The target was a bacterial protein of the MoaD/ThiS family, a group of small sulfur carriers with a ubiquitin-like fold.

Target sequence: MAKVIIPFPLRKYAGNRREVIIDGDNLKETMELLLRQYPGLETINHDSALLSIFINNRLIRTGSEKWDTFILNNEDEIALIIPIAGG

Its site ran from Phe8 and Pro9 across a strand surface bearing Ile5, Phe54 and Ile81 to the tail around Ile82 and Ile84, with several charged residues at the edges. The starting design, a 92-residue minibinder, met it mainly with two helices.

Starting binder sequence: SPSLAAVIQEAVSNFIKYMRELEKEPEATEKDFEYMELNLYAQLEIIREEFGASKKEIIKAAEEALKDPNLRKKLTKDIYKRLMKVLEKFAQ

The predicted pose of the binder on its target:
């Protein structure tokens, strides 16, 4: 079970929550469950190569194809990072 | 493609904008501000990696962005303090 941190500008896509608790065993499952519950976040994630994930203050540079290797526990915090306009 | 200076200016400008909006929210808590600080920190790390820049180069670019009068006029004492806290953490 992990806490997903929603930055202020993205809350409109996440039911105005600053945090959501998702019961996923790894990053891939957690992100799939999150996007199922809050479909508005899918547009940002799918269309933006710049959507980034921080786990416990470490930037995850691995592509989504390996997210199932990131095992999560009850103390883990996943931060969604606002995309930086790059063109 | 945008320069390091331009990307840093955008990140700092957006941080100030969102912090000002957040200050107006009647139910905002300290966590809301801290999550925006974490977000800026993460953005600086992404920019650092993407440009291959040093931490010093990124901090200098952020300090130069703050010389822009349009950003300075939006900068409250609290937002400035929080921005400096992010830069200090990033420099470590």
């Amino acid at each position: 079970m992990a806490k997903v941190i929603i930055p202020f500008p993205l809350r409109k896509y996440a039911g105005n929550r600053r945090e959501v608790i998702i019961d996923g065993d790894n990053l891939k499952e957690t992100m799939e469950l999150l996007l199922r519950q809050y479909p508005g976040l899918e547009t940002i994630n799918h269309d933006s190569a710049l959507l980034s994930i921080f786990i416990n203050n470490r930037l995850i540079r691995t592509g989504s194809e390996k997210w199932d290797t990131f095992i999560l526990n009850n103390e883990d915090e996943i931060a969604l990072i606002i995309p930086i306009a790059g063109g | 493609s945008p320069s390091l200076a331009a990307v840093i200016q955008e990140a700092v400008s957006n941080f100030i904008k969102y912090m000002r909006e957040l200050e107006k929210e009647p139910e905002a808590t300290e966590k809301d501000f801290e999550y925006m600080e974490l977000n800026l920190y993460a953005q600086l790390e992404i920019i650092r990696e993407e440009f291959g820049a040093s931490k010093k180069e990124i901090i200098k670019a952020a300090e130069e962005a703050l010389k822009d009068p349009n950003l300075r006029k939006k900068l409250t004492k609290d937002i400035y303090k929080r921005l400096m806290k992010v830069l200090e953490k990033f420099a470590q």

All structures and binding effects here were computed, not measured. Each mutant was compared with its parent, the best binder up to that point.

The first mutant was N39I+I47Y+E49Y. The binder's Asn39 had hydrogen-bonded to the target backbone at Leu80 and Ile82, Ile47 had rested on target Ile84, and Glu49 had formed a salt bridge with target Arg61. Predicted affinity was far lower, and the binder could not be placed reliably. Isoleucine's side chain cannot hydrogen-bond and tyrosine cannot form a salt bridge, so either loss may have mattered.

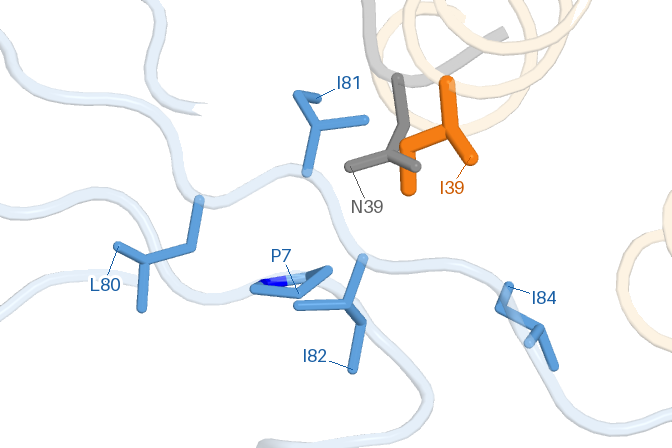
N39I near target Leu80, Ile81 and Ile82, with the old side chain gray, the new one orange and target residues blue. Each close-up shows one of several predicted models, with close polar atoms joined by dashes; a bond that most other predictions lack is treated as absent in the text.

In E21I+E27D+Y35D, the binder's Glu21 had touched target Phe8, and Glu27 had grazed target Arg18. Tyr35 had lain against the target's Ile5, Arg18 and Glu19, hydrogen-bonding to the last. This mutant ranked much lower, with no dependable binding geometry. Aspartate at 35 probably suited neither the greasy Ile5 nor the negative Glu19.

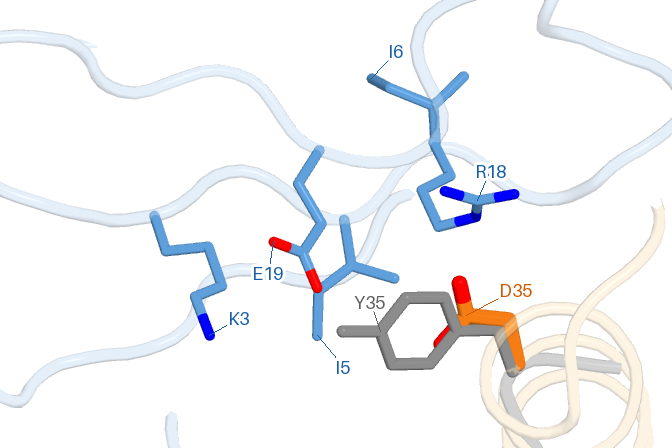
Y35D laid onto the parent's pose, near target Ile5, Arg18 and Glu19.

E10D+Y18A+L22D altered the first helix, where Glu10 had met target Ala85, Tyr18 had covered target Pro9 and Ile82, and Leu22 had leaned on target Phe8. Predicted binding was sharply reduced, and the complex became uncertain. Removing a ring and putting a charge beside Phe8 likely spoiled a nonpolar patch.

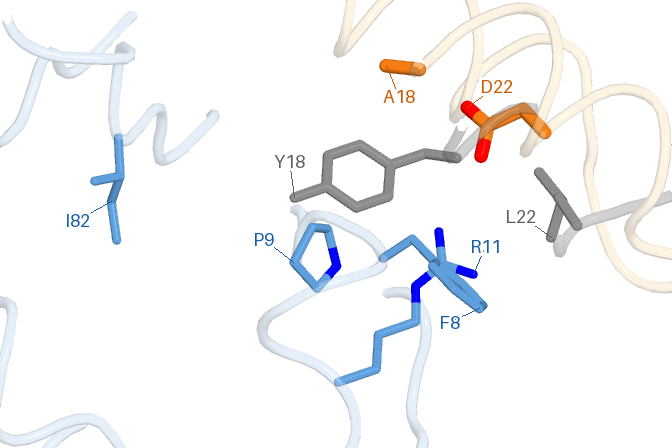
Y18A and L22D near target Phe8, Pro9 and Ile82.

Next came N14Q+Y35M+Q43N. The binder's Asn14 had made no steady contact, Tyr35 had sat by target Ile5, Arg18 and Glu19, and Gln43 had bonded to the backbone of target Ile82 while touching Ile84. The mutant came out ahead in the prediction and became the parent.

The longer Gln14 reached the backbone of target Pro83, Met35 kept the Ile5 contact, and Asn43 preserved both of glutamine's interactions. Elsewhere, binder Ala11 met target Ile84 and the backbone of binder Glu27 bonded to target Arg18, though Asn39 lost its bond to target Leu80. The added hydrogen bonds may have helped, but no single change could be credited.

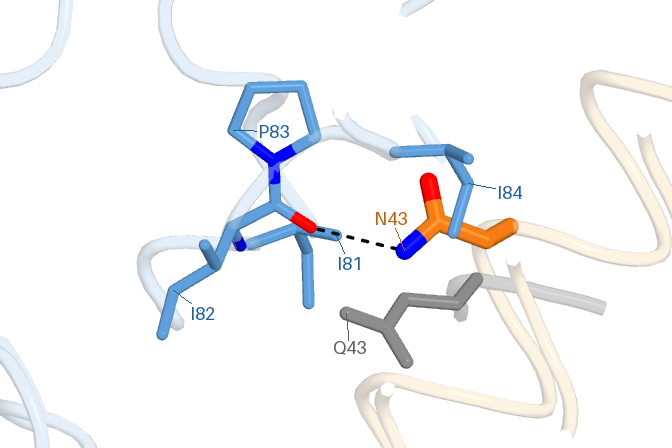
Q43N beside target Ile81, Ile82, Pro83 and Ile84.

On this parent, E10M+Y18F+K24A replaced Glu10, now against target Ile84, Tyr18, still over target Pro9 and Ile82, and Lys24, which had no regular partner. Predicted binding was essentially unchanged, and the parent was kept. Met10 and Phe18 made the same contacts as their predecessors, suggesting that the ring at 18 mattered more than its hydroxyl.

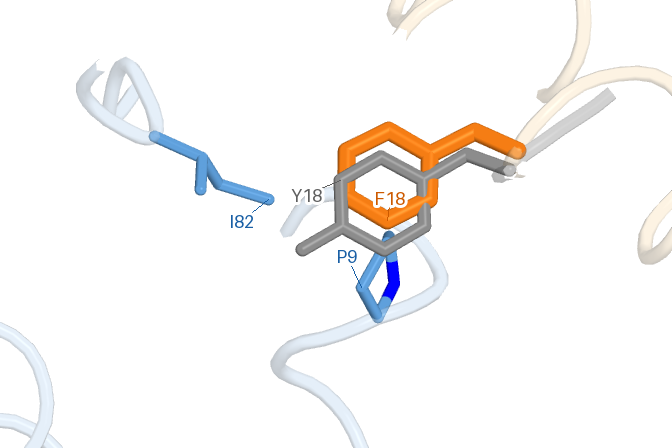
Y18F beside target Pro9 and Ile82.

E25F+E27Q+L38H involved the binder's Glu25, against target Phe8, Glu27, bonded through its backbone to target Arg18, and Leu38, against target Phe54. The combination was expected to hurt badly. All three contacts survived, so they did not explain the drop, although polar histidine may have been a poorer partner for Phe54.

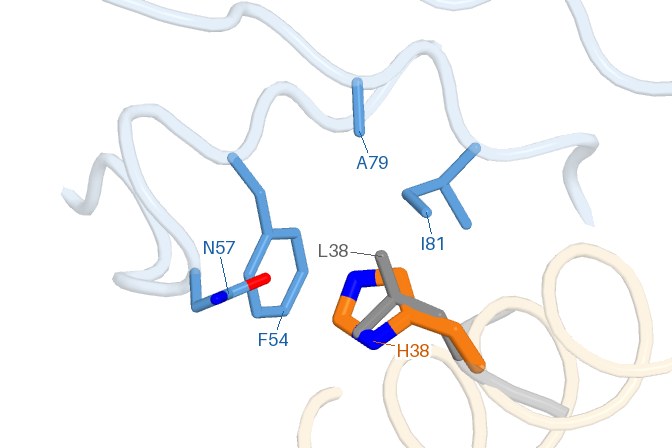
L38H near target Phe54, Ala79 and Ile81.

With L22V+E27Y+L38E, the binder's contacts in question were Leu22 with target Phe8, Glu27 with target Arg18 and Leu38 with target Phe54. The result ranked far below the parent. Val22 still reached Phe8, but Tyr27 lost the backbone bond and Glu38 only brushed Phe54. A carboxylate was probably ill suited to that surface, and new contacts from binder Met35 and Met36 to target Pro7 did not compensate.

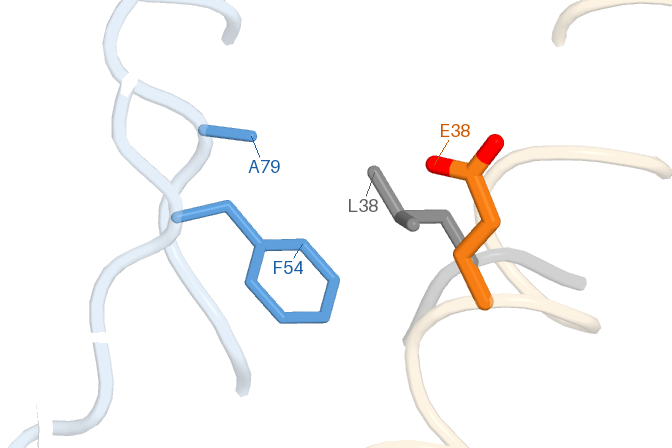
L38E near target Phe54 and Ala79.

E27F+N39R+I46V replaced Glu27, bonded to target Arg18, Asn39, which had touched target Ile81 and bonded to the Ile82 backbone, and Ile46, which had rested on target Leu59. Predicted affinity fell steeply. The binder shifted: Arg39 kept the backbone bond, but Phe27 hardly reached Arg18, Val46 moved to target Pro83, and the first helix lost contacts with the target's Pro9, Pro83 and Ile84. Arginine may have been too long for asparagine's place.

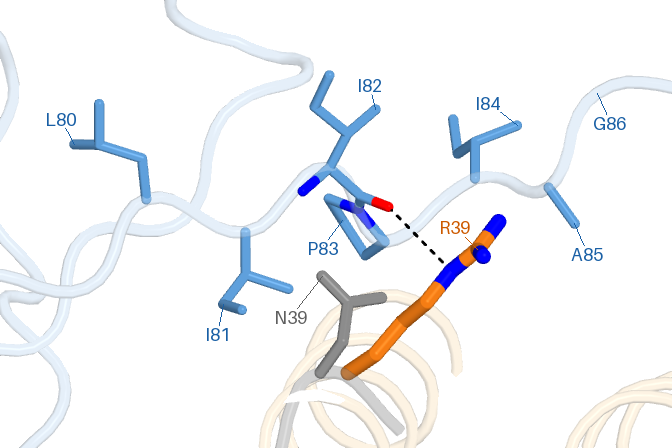
N39R beside the target stretch from Leu80 to Gly86.

In E21R+L38F+E45D, the binder's Leu38 had been against target Phe54, while Glu21 and Glu45 had only skimmed target Phe8 and Leu59, respectively. This mutant finished far behind in the prediction. Yet Arg21 settled on Phe8, Phe38 added target Asn57 and Ile81 to its contacts, and Asp45 formed a salt bridge with target Arg61. The contacts left the loss unexplained, a reminder that touching more need not mean fitting better.

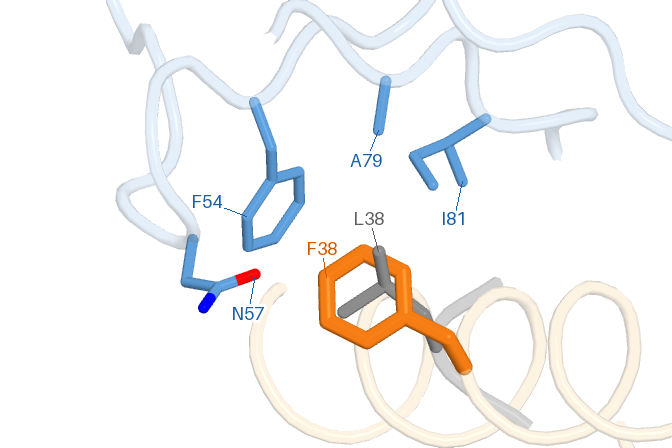
L38F among target Phe54, Asn57, Ala79 and Ile81.

K31R+D32N+L38A changed Lys31, which had no consistent contact in this parent, Asp32, which had paired with target Arg11 and Arg18, and Leu38, the partner of target Phe54. Predicted binding was greatly reduced, and no trustworthy pose emerged. Neutral asparagine could not replace the salt bridges, and alanine probably left Phe54 poorly covered.

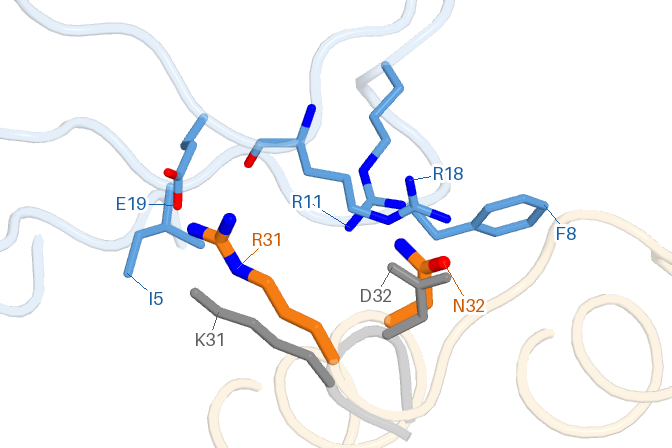
D32N and K31R laid onto the parent's pose, near target Arg11, Arg18 and Glu19.

L22F+E25L+E27P concerned the binder's Leu22 and Glu25, both against target Phe8, and Glu27, with its backbone bond to target Arg18. It ranked much lower. Phe22 and Leu25 both still touched Phe8, but Pro27 lost the bond, and binder Met36 and Ile46 parted from target Pro9 and Leu59. Proline restricts the backbone and may have reshaped the loop between the helices.

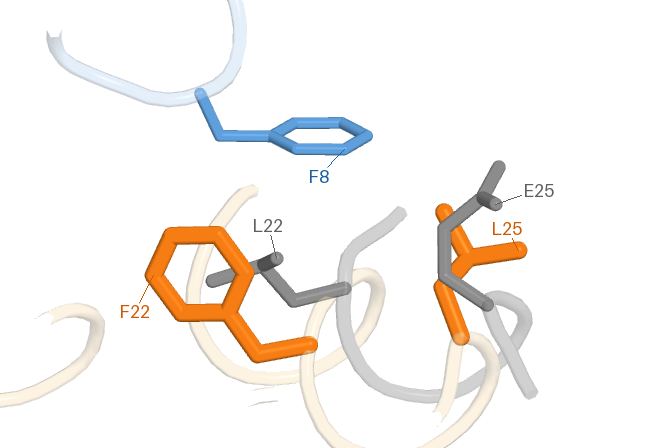
L22F and L25's replacement of glutamate (E25L) beside target Phe8.

In E21D+E34A+E45I, Glu21 had grazed target Phe8, Glu34 had lacked a steady partner, and Glu45 had just reached target Leu59. Predicted affinity was higher, and this mutant became the parent.

Ile45 now sat against Leu59, while Asp21 and Ala34 remained peripheral. Binder Met35 and Met36 also met target Pro7, as they had in a much lower-ranked mutant. Giving Leu59 a nonpolar partner was the likeliest benefit, although it was not tested alone.

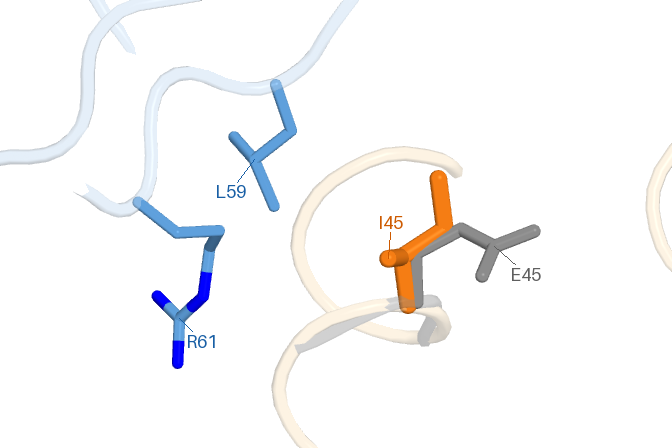
E45I near target Leu59 and Arg61.

Q14N+L22Q+L38M returned position 14 to asparagine, replacing the glutamine that had bonded to target Pro83 and touched Ile84. It also replaced the leucines facing target Phe8 and Phe54. These changes were expected to hurt considerably. Gln22 and Met38 kept their partners, but Asn14 lost the bond, presumably for lack of reach. Along the second helix, Asn39, Tyr41 and Ile46 lost contact with the target's Ile81, Phe54 and Leu59, respectively.

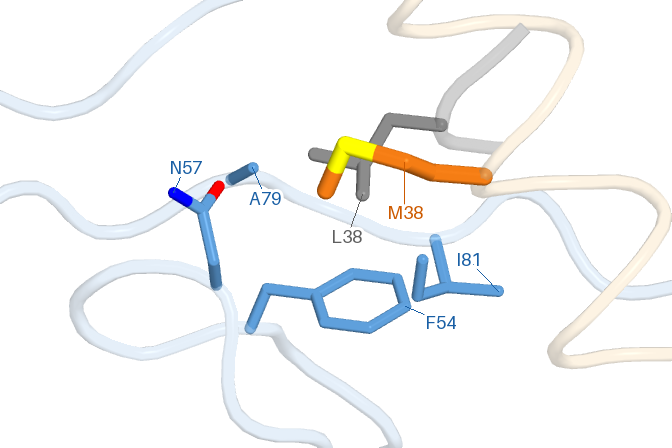
L38M near target Phe54, Asn57 and Ile81.

In A11W+A42W+N43K, the binder's Ala11 had sat against target Ile84, Ala42 against target Phe54 and Ile81, and Asn43 had bonded to the backbone of target Ile82. Predicted affinity was far lower, with the binder's placement unresolved. Where alanine already touched the target there was probably no room for tryptophan, and lysine may not have reproduced asparagine's bond.

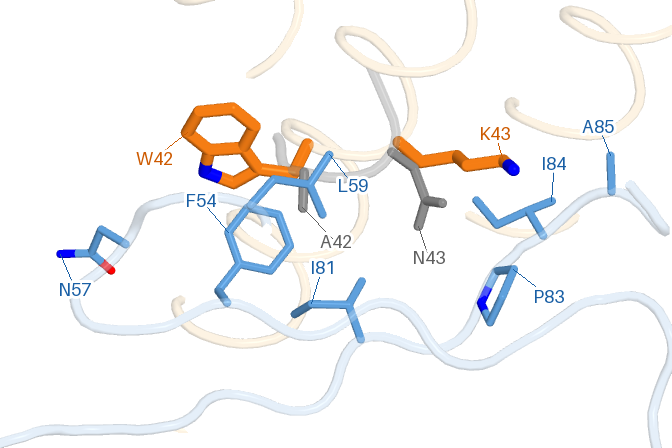
N43K and A42W near target Phe54, Ile81 and Ile84.

A11D+Y18G+K31V replaced Ala11, beside target Ile84, and Tyr18, over target Pro9 and Ile82. It also removed Lys31, which in this parent paired with target Glu19 while lying near the like-charged target Lys3. The mutant ranked far lower and yielded no reliable complex. A charge against Ile84, the missing ring and the loss of the salt bridge could each have contributed.

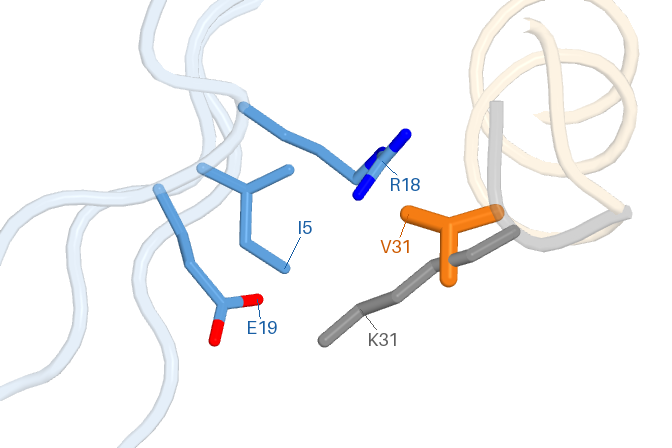
K31V near target Ile5, Arg18 and Glu19.

In A28G+M35D+L38P, the binder's Ala28 had brushed target Arg18, Met35 had covered target Ile5, Pro7 and Ala79, and Leu38 had met target Phe54. Predicted binding was strongly reduced. Asp35 formed salt bridges with target Arg11 and Arg18 in place of those nonpolar contacts, while Gly28 and Pro38 had no steady partners. The bridges apparently could not offset the lost packing, and proline may also have distorted the helix.

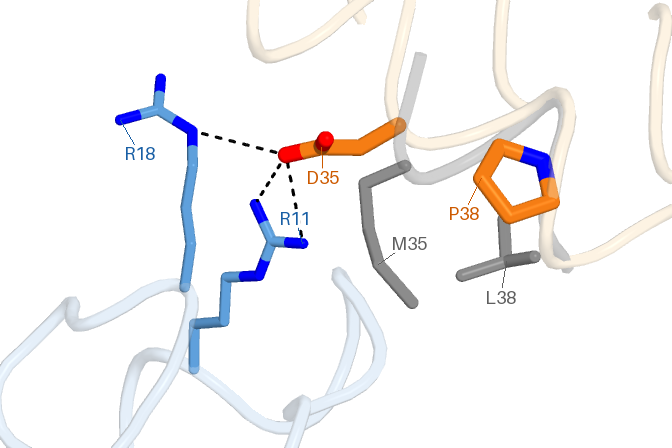
M35D and L38P near target Arg11 and Arg18, with the parent laid onto the mutant's pose.

The best design overall carried N14Q+E21D+E34A+Y35M+Q43N+E45I. It ranked far higher than the starting binder, and its interface was predicted with confidence.

Final binder sequence: SPSLAAVIQEAVSQFIKYMRDLEKEPEATEKDFAMMELNLYANLIIIREEFGASKKEIIKAAEEALKDPNLRKKLTKDIYKRLMKVLEKFAQ

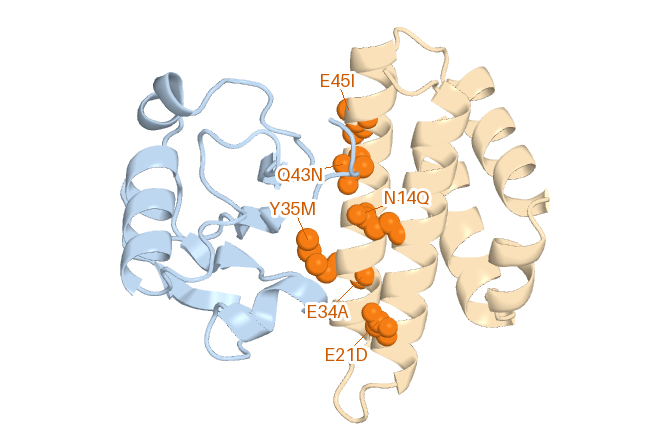
The whole final complex, with the target pale blue, the binder pale orange and side chains that differ from the start as orange spheres.

The predictions favored a binder that covered the target's nonpolar surface with well-sized side chains. That meant a ring at binder position 18 over target Pro9 and Ile82, Leu22 against target Phe8, and methionine at 35 over target Ile5 and Pro7. Further along, Leu38 and Tyr41 met target Phe54, Ile45 and Ile46 met target Leu59, and alanines filled the close approaches at 11 and 42.

The favored polar contacts were amides at binder positions 14, 39 and 43, bonded to the target backbone at Ile82 and Pro83, with glutamine's extra reach at 14. At the edges, binder Asp32 paired with target Arg11 and Arg18, Glu49 with target Arg61, and the backbone of Glu27 with Arg18.

The predictions argued against acids at binder positions 11, 22, 35 and 38, bulk at 11 and 42, loss of the ring at 18, and proline at 27 or 38. Every mutant that replaced Leu22, Glu27, Leu38 or Asn39 ranked far lower. Each carried other changes too, so the case for keeping those four residues was suggestive, not conclusive.